Substitutions in a minibinder against a Clan AA aspartic protease

The target is a Clan AA aspartic protease from Poribacteria bacterium.

Target sequence: MIIGKIRADQEAVIELEVVGLNHNEKVEVVIDTGFTGFLMLPSDLIKRLGLQLIGNRRAILGDGSPVSFDLYLAKVVWHGRTRDVPALGAKHDGALIGMSMLSGSRAVLEIVPNGTVTIAPLA

Starting binder sequence: QNEPKLDFSLYSDNELIDLLELYFDQVRYSKKKYGKKAGKKVFERKFQPVFEYFLKNSKDEEKKKEAKKIEKEAIEFLKKKN

This is the structural model for those sequences.
Amino acid sequence: MIIGKIRADQEAVIELEVVGLNHNEKVEVVIDTGFTGFLMLPSDLIKRLGLQLIGNRRAILGDGSPVSFDLYLAKVVWHGRTRDVPALGAKHDGALIGMSMLSGSRAVLEIVPNGTVTIAPLA
Amino acid sequence: QNEPKLDFSLYSDNELIDLLELYFDQVRYSKKKYGKKAGKKVFERKFQPVFEYFLKNSKDEEKKKEAKKIEKEAIEFLKKKN
């Protein structure tokens, strides 16, 4: 079971271990149910971990503006096992986890100050 | 490539399909950046083991059709001249 919390700014966060070439890092990621992909990671983290570039993705923002993200191969620990997933490179601080990563899980958010976030695999 | 061997028996059918699509992305990038031989190497070392496991062990015929479609696209992509 993955355990996280509701932060004071009302973001639901968990800690995600990301496997790099020479070392691993644990990073705080925000659960974003409006993001349909797997993972978005800060560029500095991607560089420190040496994640492999595997392409790019284009998206259209809500205002119609086109945006392009670099796409990386990321290795993460998810539900106690190592998993390869696509990750988009963000230009801002912070990391997101999307609906594709959450697929097959039950997420429970107790949306109160310092509330609990739990993510468990569905049977 | 720094890859501990994955235990595919721990993965659902949907997770294995996601892995096939991810490794096809890696095949496409490797071929475009480093040539057909590099793309073929990724296909044989990353994509094929997942594909062969999935076809042998999955009981979901619709997912098997999806996996075969992905494999066909990857093989055709690798045959294409730049």
């Amino acid at each position: 079971m993955i355990i996280g919390k509701i932060r004071a700014d009302q973001e639901a966060v968990i800690e995600l271990e990301v496997v790099g070439l020479n070392h691993n890092e644990k990073v705080e990621v925000v659960i974003d149910t409006g993001f349909t992909g797997f993972l978005m990671l800060p560029s500095d983290l991607i560089k420190r971990l040496g994640l492999q570039l595997i392409g790019n993705r284009r998206a259209i923002l809500g205002d119609g503006s086109p945006v392009s993200f670099d796409l990386y191969l990321a290795k993460v620990v998810w539900h106690g096992r190592t998993r390869d997933v696509p990750a988009l490179g963000a230009k801002h601080d912070g990391a997101l986890i999307g609906m594709s990563m959450l697929s097959g899980s039950r997420a429970v958010l107790e949306i109160v100050p310092n509330g609990t976030v739990t993510i468990a695999p569905l049977a | 490539q720094n890859e501990p061997k994955l235990d595919f028996s721990l993965y659902s059918d949907n997770e294995l399909i996601d892995l096939l699509e991810l490794y096809f992305d890696q095949v496409r990038y490797s071929k475009k950046k480093y040539g057909k031989k590099a793309g073929k190497k990724v296909f044989e070392r990353k994509f094929q083991p997942v594909f062969e496991y999935f076809l042998k062990n999955s009981k979901d015929e619709e997912k098997k059709k999806e996996a075969k479609k992905i494999e066909k696209e990857a093989i055709e992509f690798l045959k294409k001249k730049n």

All structures and binding effects here come from computation rather than measurement.

1. Problem: With the starting binder as the reference, what follows from changing asparagine 2 to tyrosine, leucine 22 to valine and tyrosine 29 to arginine? Solution: Predicted binding is far weaker, with no reliable pose. In the reference's first helix, Leu22 rests on target Asp84, Val85 and Pro86, and Tyr29 on target Leu53 and Ile54. A shorter valine and a charged arginine may cover these largely nonpolar patches poorly.

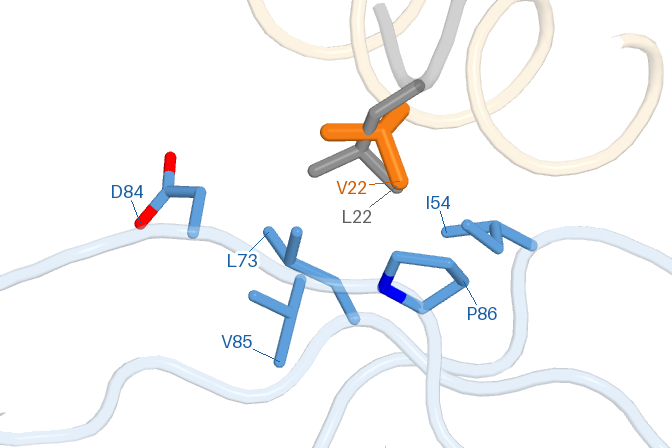
Leucine 22 to valine near target Asp84, Val85 and Pro86, with the old side chain gray, the new orange and target residues blue. Only one of the repeated predictions is pictured each time, with dashes for its possible hydrogen bonds; some don't hold up in repeat predictions, and the text doesn't count them.

2. Problem: What about glutamate 15 to tyrosine, leucine 22 to isoleucine and aspartate 25 to glutamate, all in the first helix? Solution: The variant scores far below the reference, and its placement is uncertain. Tyrosine cannot keep Glu15's salt bridges to target Arg81 and Arg83, and isoleucine, branched nearer the backbone, may fit Leu22's site badly.

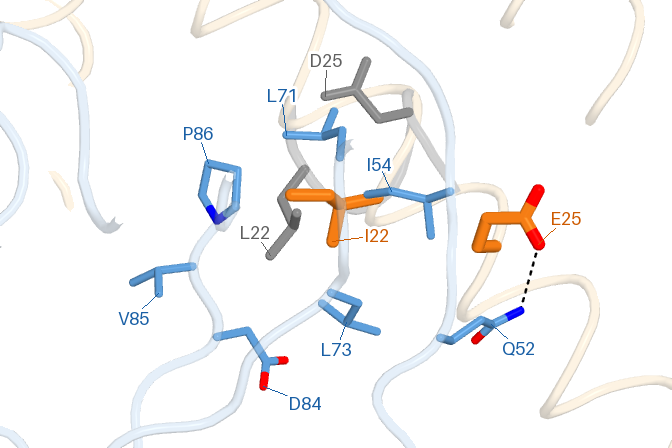
Leucine 22 to isoleucine and aspartate 25 to glutamate, with target Ile54, Leu71 and Pro86.

3. Problem: How do aspartate 25 to glutamate, glutamine 26 to alanine and lysine 69 to glutamate fare? Solution: The variant is less likely to bind, by the model, and lacks a dependable pose. Alanine cannot supply Gln26's hydrogen bond to target Gln52 and offers less surface to Ile54 and Leu73. Lengthening Asp25 may disturb its salt bridge to target Arg57. Binder Lys69 has no steady contact to lose.

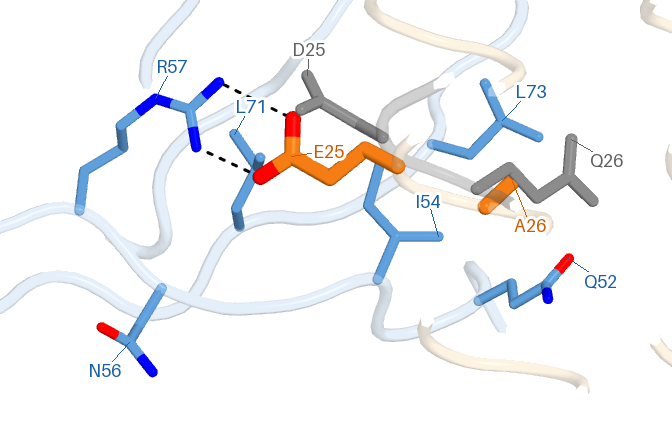
Aspartate 25 to glutamate and glutamine 26 to alanine, with target Gln52, Ile54 and Arg57.

4. Problem: What comes of glutamine 1 to asparagine, tyrosine 11 to alanine and lysine 46 to arginine? Solution: Predicted binding is stronger, and this becomes the reference. Loop position 11 gives up a hydrogen bond to target Thr82's backbone, while Arg46 in the second helix gains a salt bridge to target Asp84. Binder Leu6 now meets target Arg83, and Leu19 meets Asp84. Removing the bulky ring may let the binder settle closer, though no substitution is isolated. Position 1 stays off the interface.

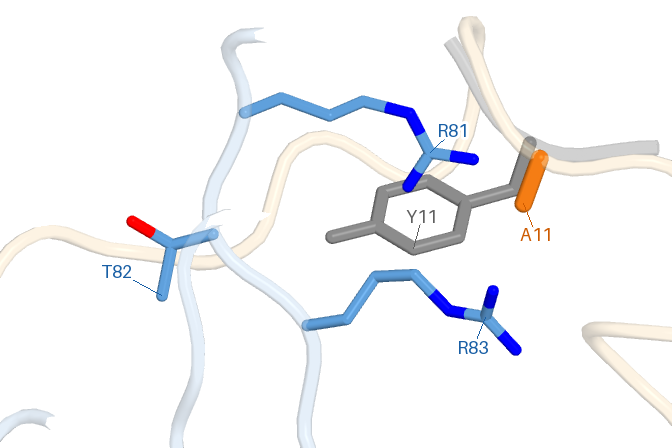
Tyrosine 11 to alanine, with target Arg81, Thr82 and Arg83.

5. Problem: What happens with glutamate 15 to aspartate and leucine 19 to phenylalanine? Solution: This is a much poorer predicted binder, with no trustworthy pose. Aspartate may be too short to bridge target Arg81 and Arg83 together, and phenylalanine may crowd target Asp84 where Leu19 fits.

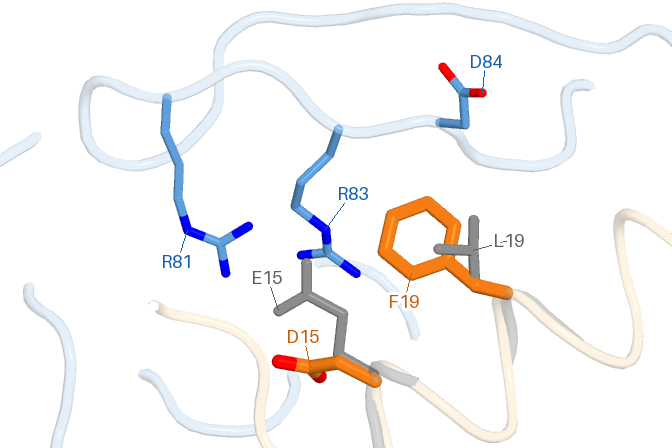
Glutamate 15 to aspartate and leucine 19 to phenylalanine, laid onto the reference pose by target Arg81, Arg83 and Asp84.

6. Problem: What about leucine 6 to proline, leucine 22 to glutamine and glutamine 26 to isoleucine? Solution: The model finds binding far less likely and cannot place the variant reliably. Proline may distort the loop lying along target Thr82 to Asp84. Position 22 turns polar beside target Val85 and Pro86, and isoleucine cannot hydrogen bond to target Gln52.

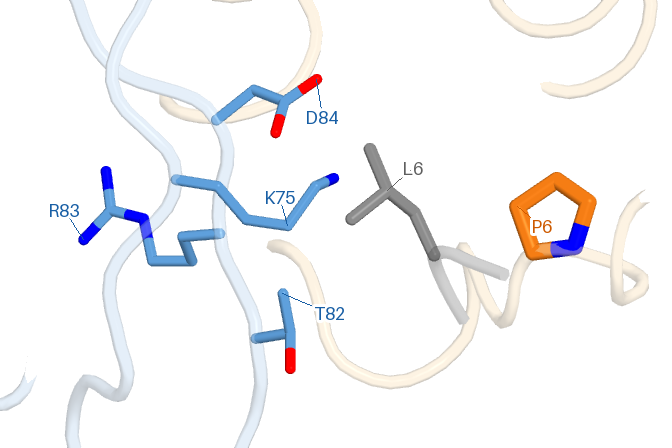
Leucine 6 to proline, laid onto the reference pose by target Thr82, Arg83 and Asp84.

7. Problem: How do the loop substitutions leucine 6 to valine and leucine 10 to glutamine fare? Solution: The variant scores above the reference and replaces it. Val6 keeps target Arg83 and Asp84 but leaves Thr82. Gln10 still lies against target Arg81, while the backbone hydrogen bond to that arginine passes from binder position 10 to Asp7. A better-seated loop may outweigh binder Tyr23's lost contact with target Leu73.

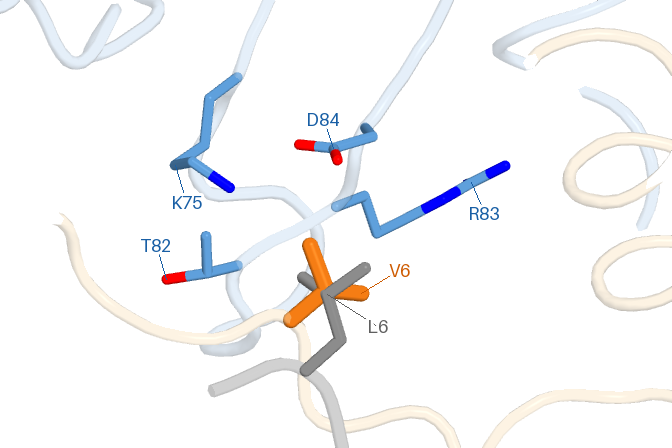
Leucine 6 to valine, with target Thr82, Arg83 and Asp84.

8. Problem: What follows from valine 6 to leucine, alanine 11 to tyrosine and arginine 46 to lysine? Solution: Predicted binding is much weaker. Positions 6 and 11 regain target Thr82, but Leu6 leaves target Arg83 and Asp84, and Lys46 only grazes Asp84. Binder Asp7 also loses its backbone bond to target Arg81. Engaging Asp84 and Arg81 seems worth more than engaging Thr82.

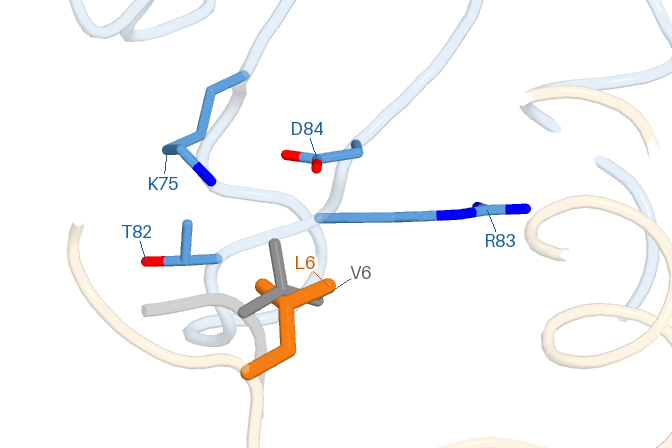
Valine 6 to leucine, with target Thr82, Arg83 and Asp84.

9. Problem: What comes of proline 4 to lysine and phenylalanine 54 to leucine? Solution: The variant scores about level with the reference, which stays. Pro4's contacts with target Val19 and Lys75 disappear, as does Asp7's bond to target Arg81, so these loop contacts seem dispensable here. Binder position 54 has no steady contact either way.

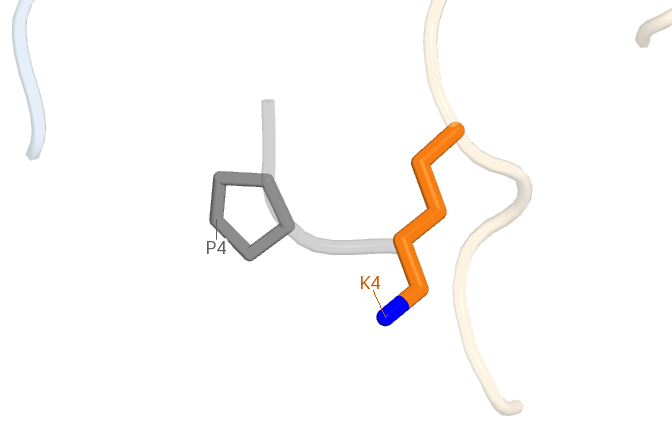
Proline 4 to lysine, with the old binder laid onto the new pose and no target residue near enough to draw.

10. Problem: What about valine 6 to glutamate, leucine 19 to phenylalanine and leucine 22 to valine? Solution: The result is a far poorer predicted binder of uncertain placement. The replaced residues all touch target Asp84. Glutamate may repel it, while the other substitutions may spoil the fit around it.

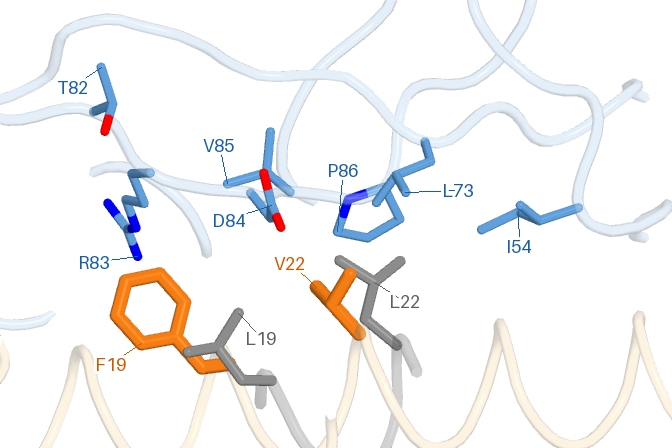
Leucine 22 to valine and leucine 19 to phenylalanine, with target Asp84, Val85 and Pro86.

11. Problem: How do valine 6 to lysine and glutamate 15 to aspartate fare? Solution: Binding is far less likely, by the model. Lys6 makes no lasting contact, perhaps repelled by target Arg83. The shorter Asp15 pairs with Arg83 but misses target Arg81, and binder Leu19 leaves target Asp84.

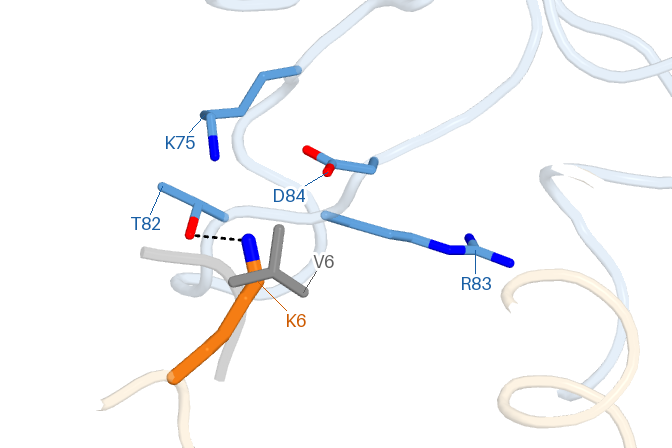
Valine 6 to lysine near target Arg83 and Asp84, with the old binder laid onto the new pose.

12. Problem: What happens with glutamate 3 to serine, alanine 11 to phenylalanine and leucine 22 to valine? Solution: The variant scores far below the reference, without a reliable pose. Glu3 only brushes target Lys75, so likelier causes are renewed bulk near target Arg81 and a shorter reach toward Val85 and Pro86.

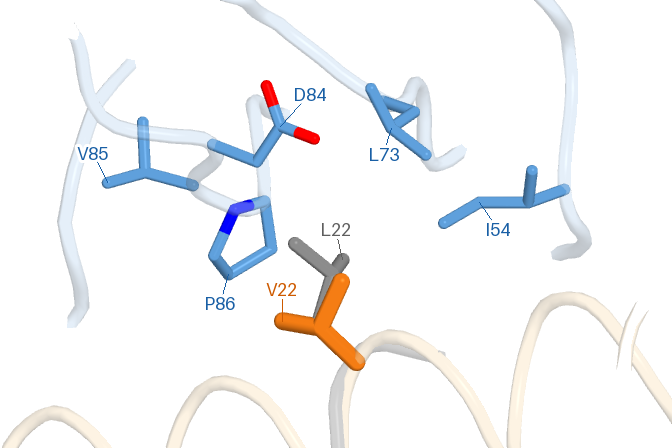
Leucine 22 to valine, laid onto the reference pose by target Asp84, Val85 and Pro86.

13. Problem: What follows from lysine 5 to arginine and leucine 19 to arginine? Solution: Predicted binding is far weaker. Position 19 trades packing against target Asp84 for a positive charge near target Arg81. Repulsion may explain why the binder loop also loosens, losing contacts at positions 4 through 7.

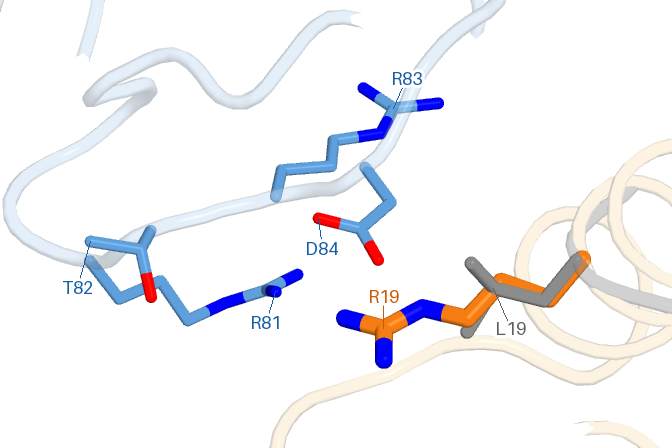
Leucine 19 to arginine, with target Arg81, Arg83 and Asp84.

14. Problem: What about glutamate 3 to methionine, leucine 22 to glutamate and tyrosine 29 to phenylalanine? Solution: This is a much poorer predicted binder, and its pose is unresolved. Glu22 would put a negative charge beside target Asp84 and nonpolar Val85 and Pro86. That plausibly costs more than losing Tyr29's hydroxyl or Glu3's faint contact with target Lys75.

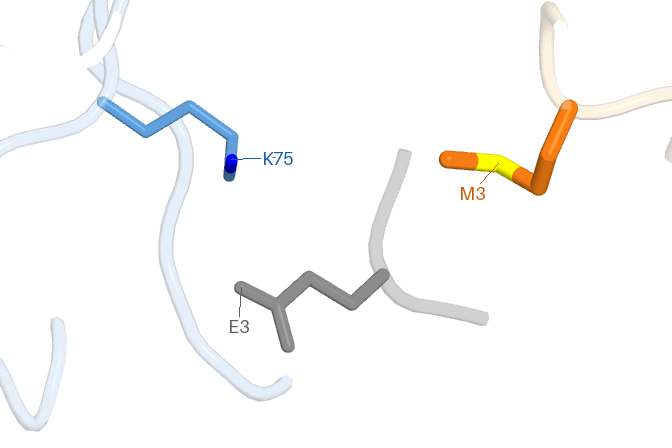
Glutamate 3 to methionine, laid onto the reference pose by target Lys75.

15. Problem: How do glutamine 26 to tyrosine, lysine 36 to arginine and phenylalanine 54 to leucine fare? Solution: The variant is more likely to bind, by the model, and becomes the reference. Tyr26 gives up the hydrogen bond to target Gln52 and lies against Gln52, Ile54 and Leu73. A broad ring on this mostly nonpolar patch is the likeliest cause, since binder positions 36 and 54 make no steady contact, but it is not tested alone.

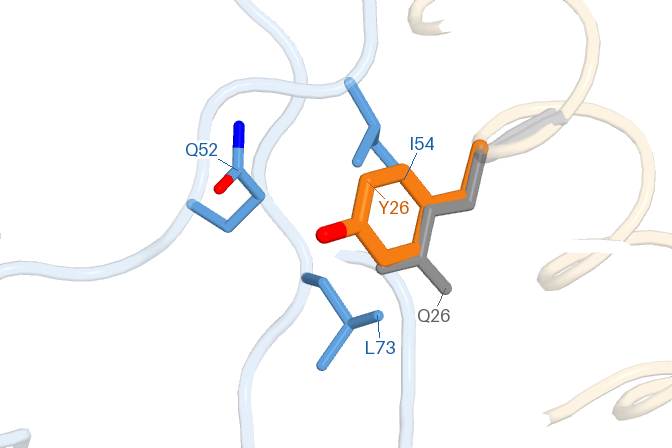
Glutamine 26 to tyrosine, with target Gln52, Ile54 and Leu73.

16. Problem: What comes of aspartate 18 to valine and arginine 46 to isoleucine? Solution: Predicted binding is much weaker, and the pose shifts. Val18 still touches target Phe38, but Ile46 leaves the interface. The lost salt bridge to target Asp84 probably outweighs any relief from removing a positive charge near target Lys75.

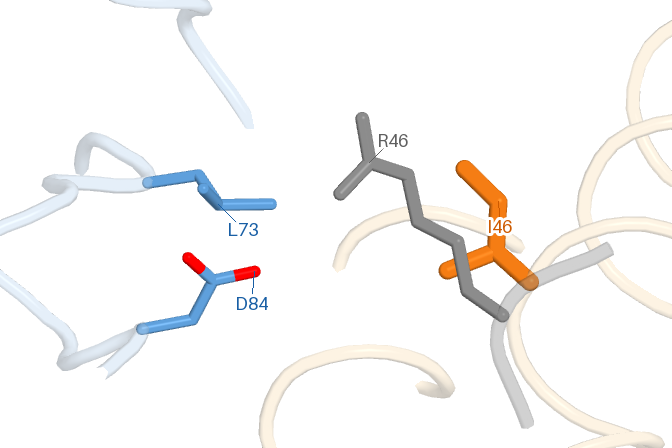
Arginine 46 to isoleucine, with target Leu73 and Asp84.

17. Problem: What happens with glutamate 15 to tyrosine, aspartate 25 to methionine and tyrosine 26 to asparagine? Solution: The variant scores far below the reference. Position 15 loses its salt bridges to target Arg81 and Arg83, position 25 loses its bridge to Arg57, and Asn26 reaches only Ile54. Binder Arg46 moves from target Asp84 to Gln52. New contacts, including a salt bridge from binder Asp7 to target Arg81, apparently do not compensate.

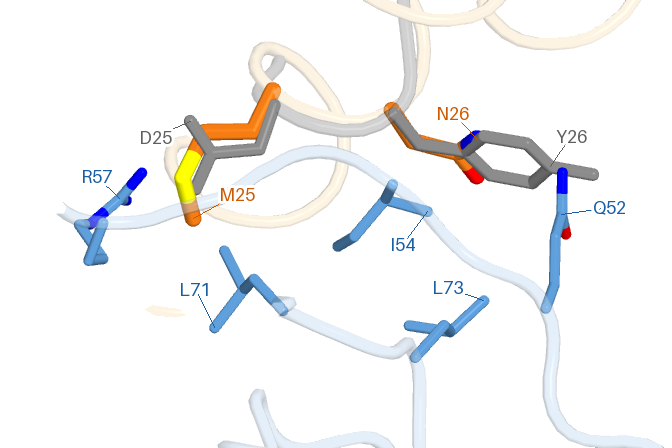
Tyrosine 26 to asparagine and aspartate 25 to methionine, with target Gln52, Ile54, Arg57 and Leu71.

The best design is variant 15, a far better predicted binder than the start. It carries the substitutions of variants 4, 7 and 15.

Final sequence: NNEPKVDFSQASDNELIDLLELYFDYVRYSKKKYGRKAGKKVFERRFQPVFEYLLKNSKDEEKKKEAKKIEKEAIEFLKKKN

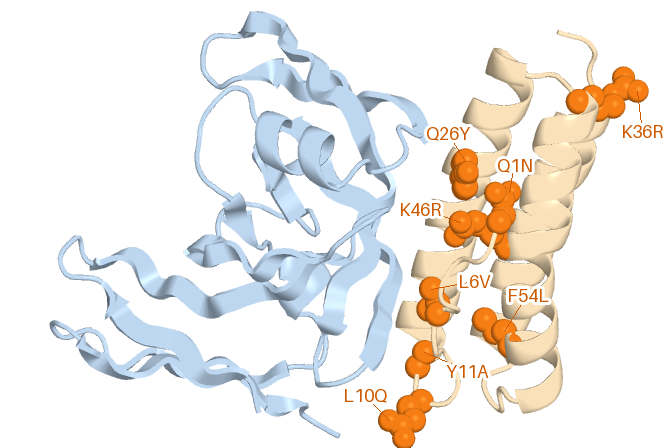
The final complex, with the target pale blue, the binder pale orange and side chains that differ from the start as orange spheres.

The predictions favor a binder that surrounds target Asp84 and covers the neighboring nonpolar surface. Because substitutions come in groups, each position's preference is an inference. Binder Val6, Leu19 and Leu22 pack around Asp84, Tyr23 hydrogen bonds to it, and Arg46 pairs with its charge. Leu22 also covers target Val85 and Pro86, while binder Tyr26 and Tyr29 lay aromatic rings over the patch formed by target Leu53, Ile54 and Leu73. Acidic side chains suit the target's arginines: Glu15 for Arg81 and Arg83, and Asp25 for Arg57.

The predictions also favor a small residue at binder position 11. They argue against charge at position 6, an aromatic ring or positive charge at 19, shortening or neutralizing Glu15, and giving up Arg46. Leu22 is best kept, since every variant that replaces it, even with valine or isoleucine, has far weaker predicted binding.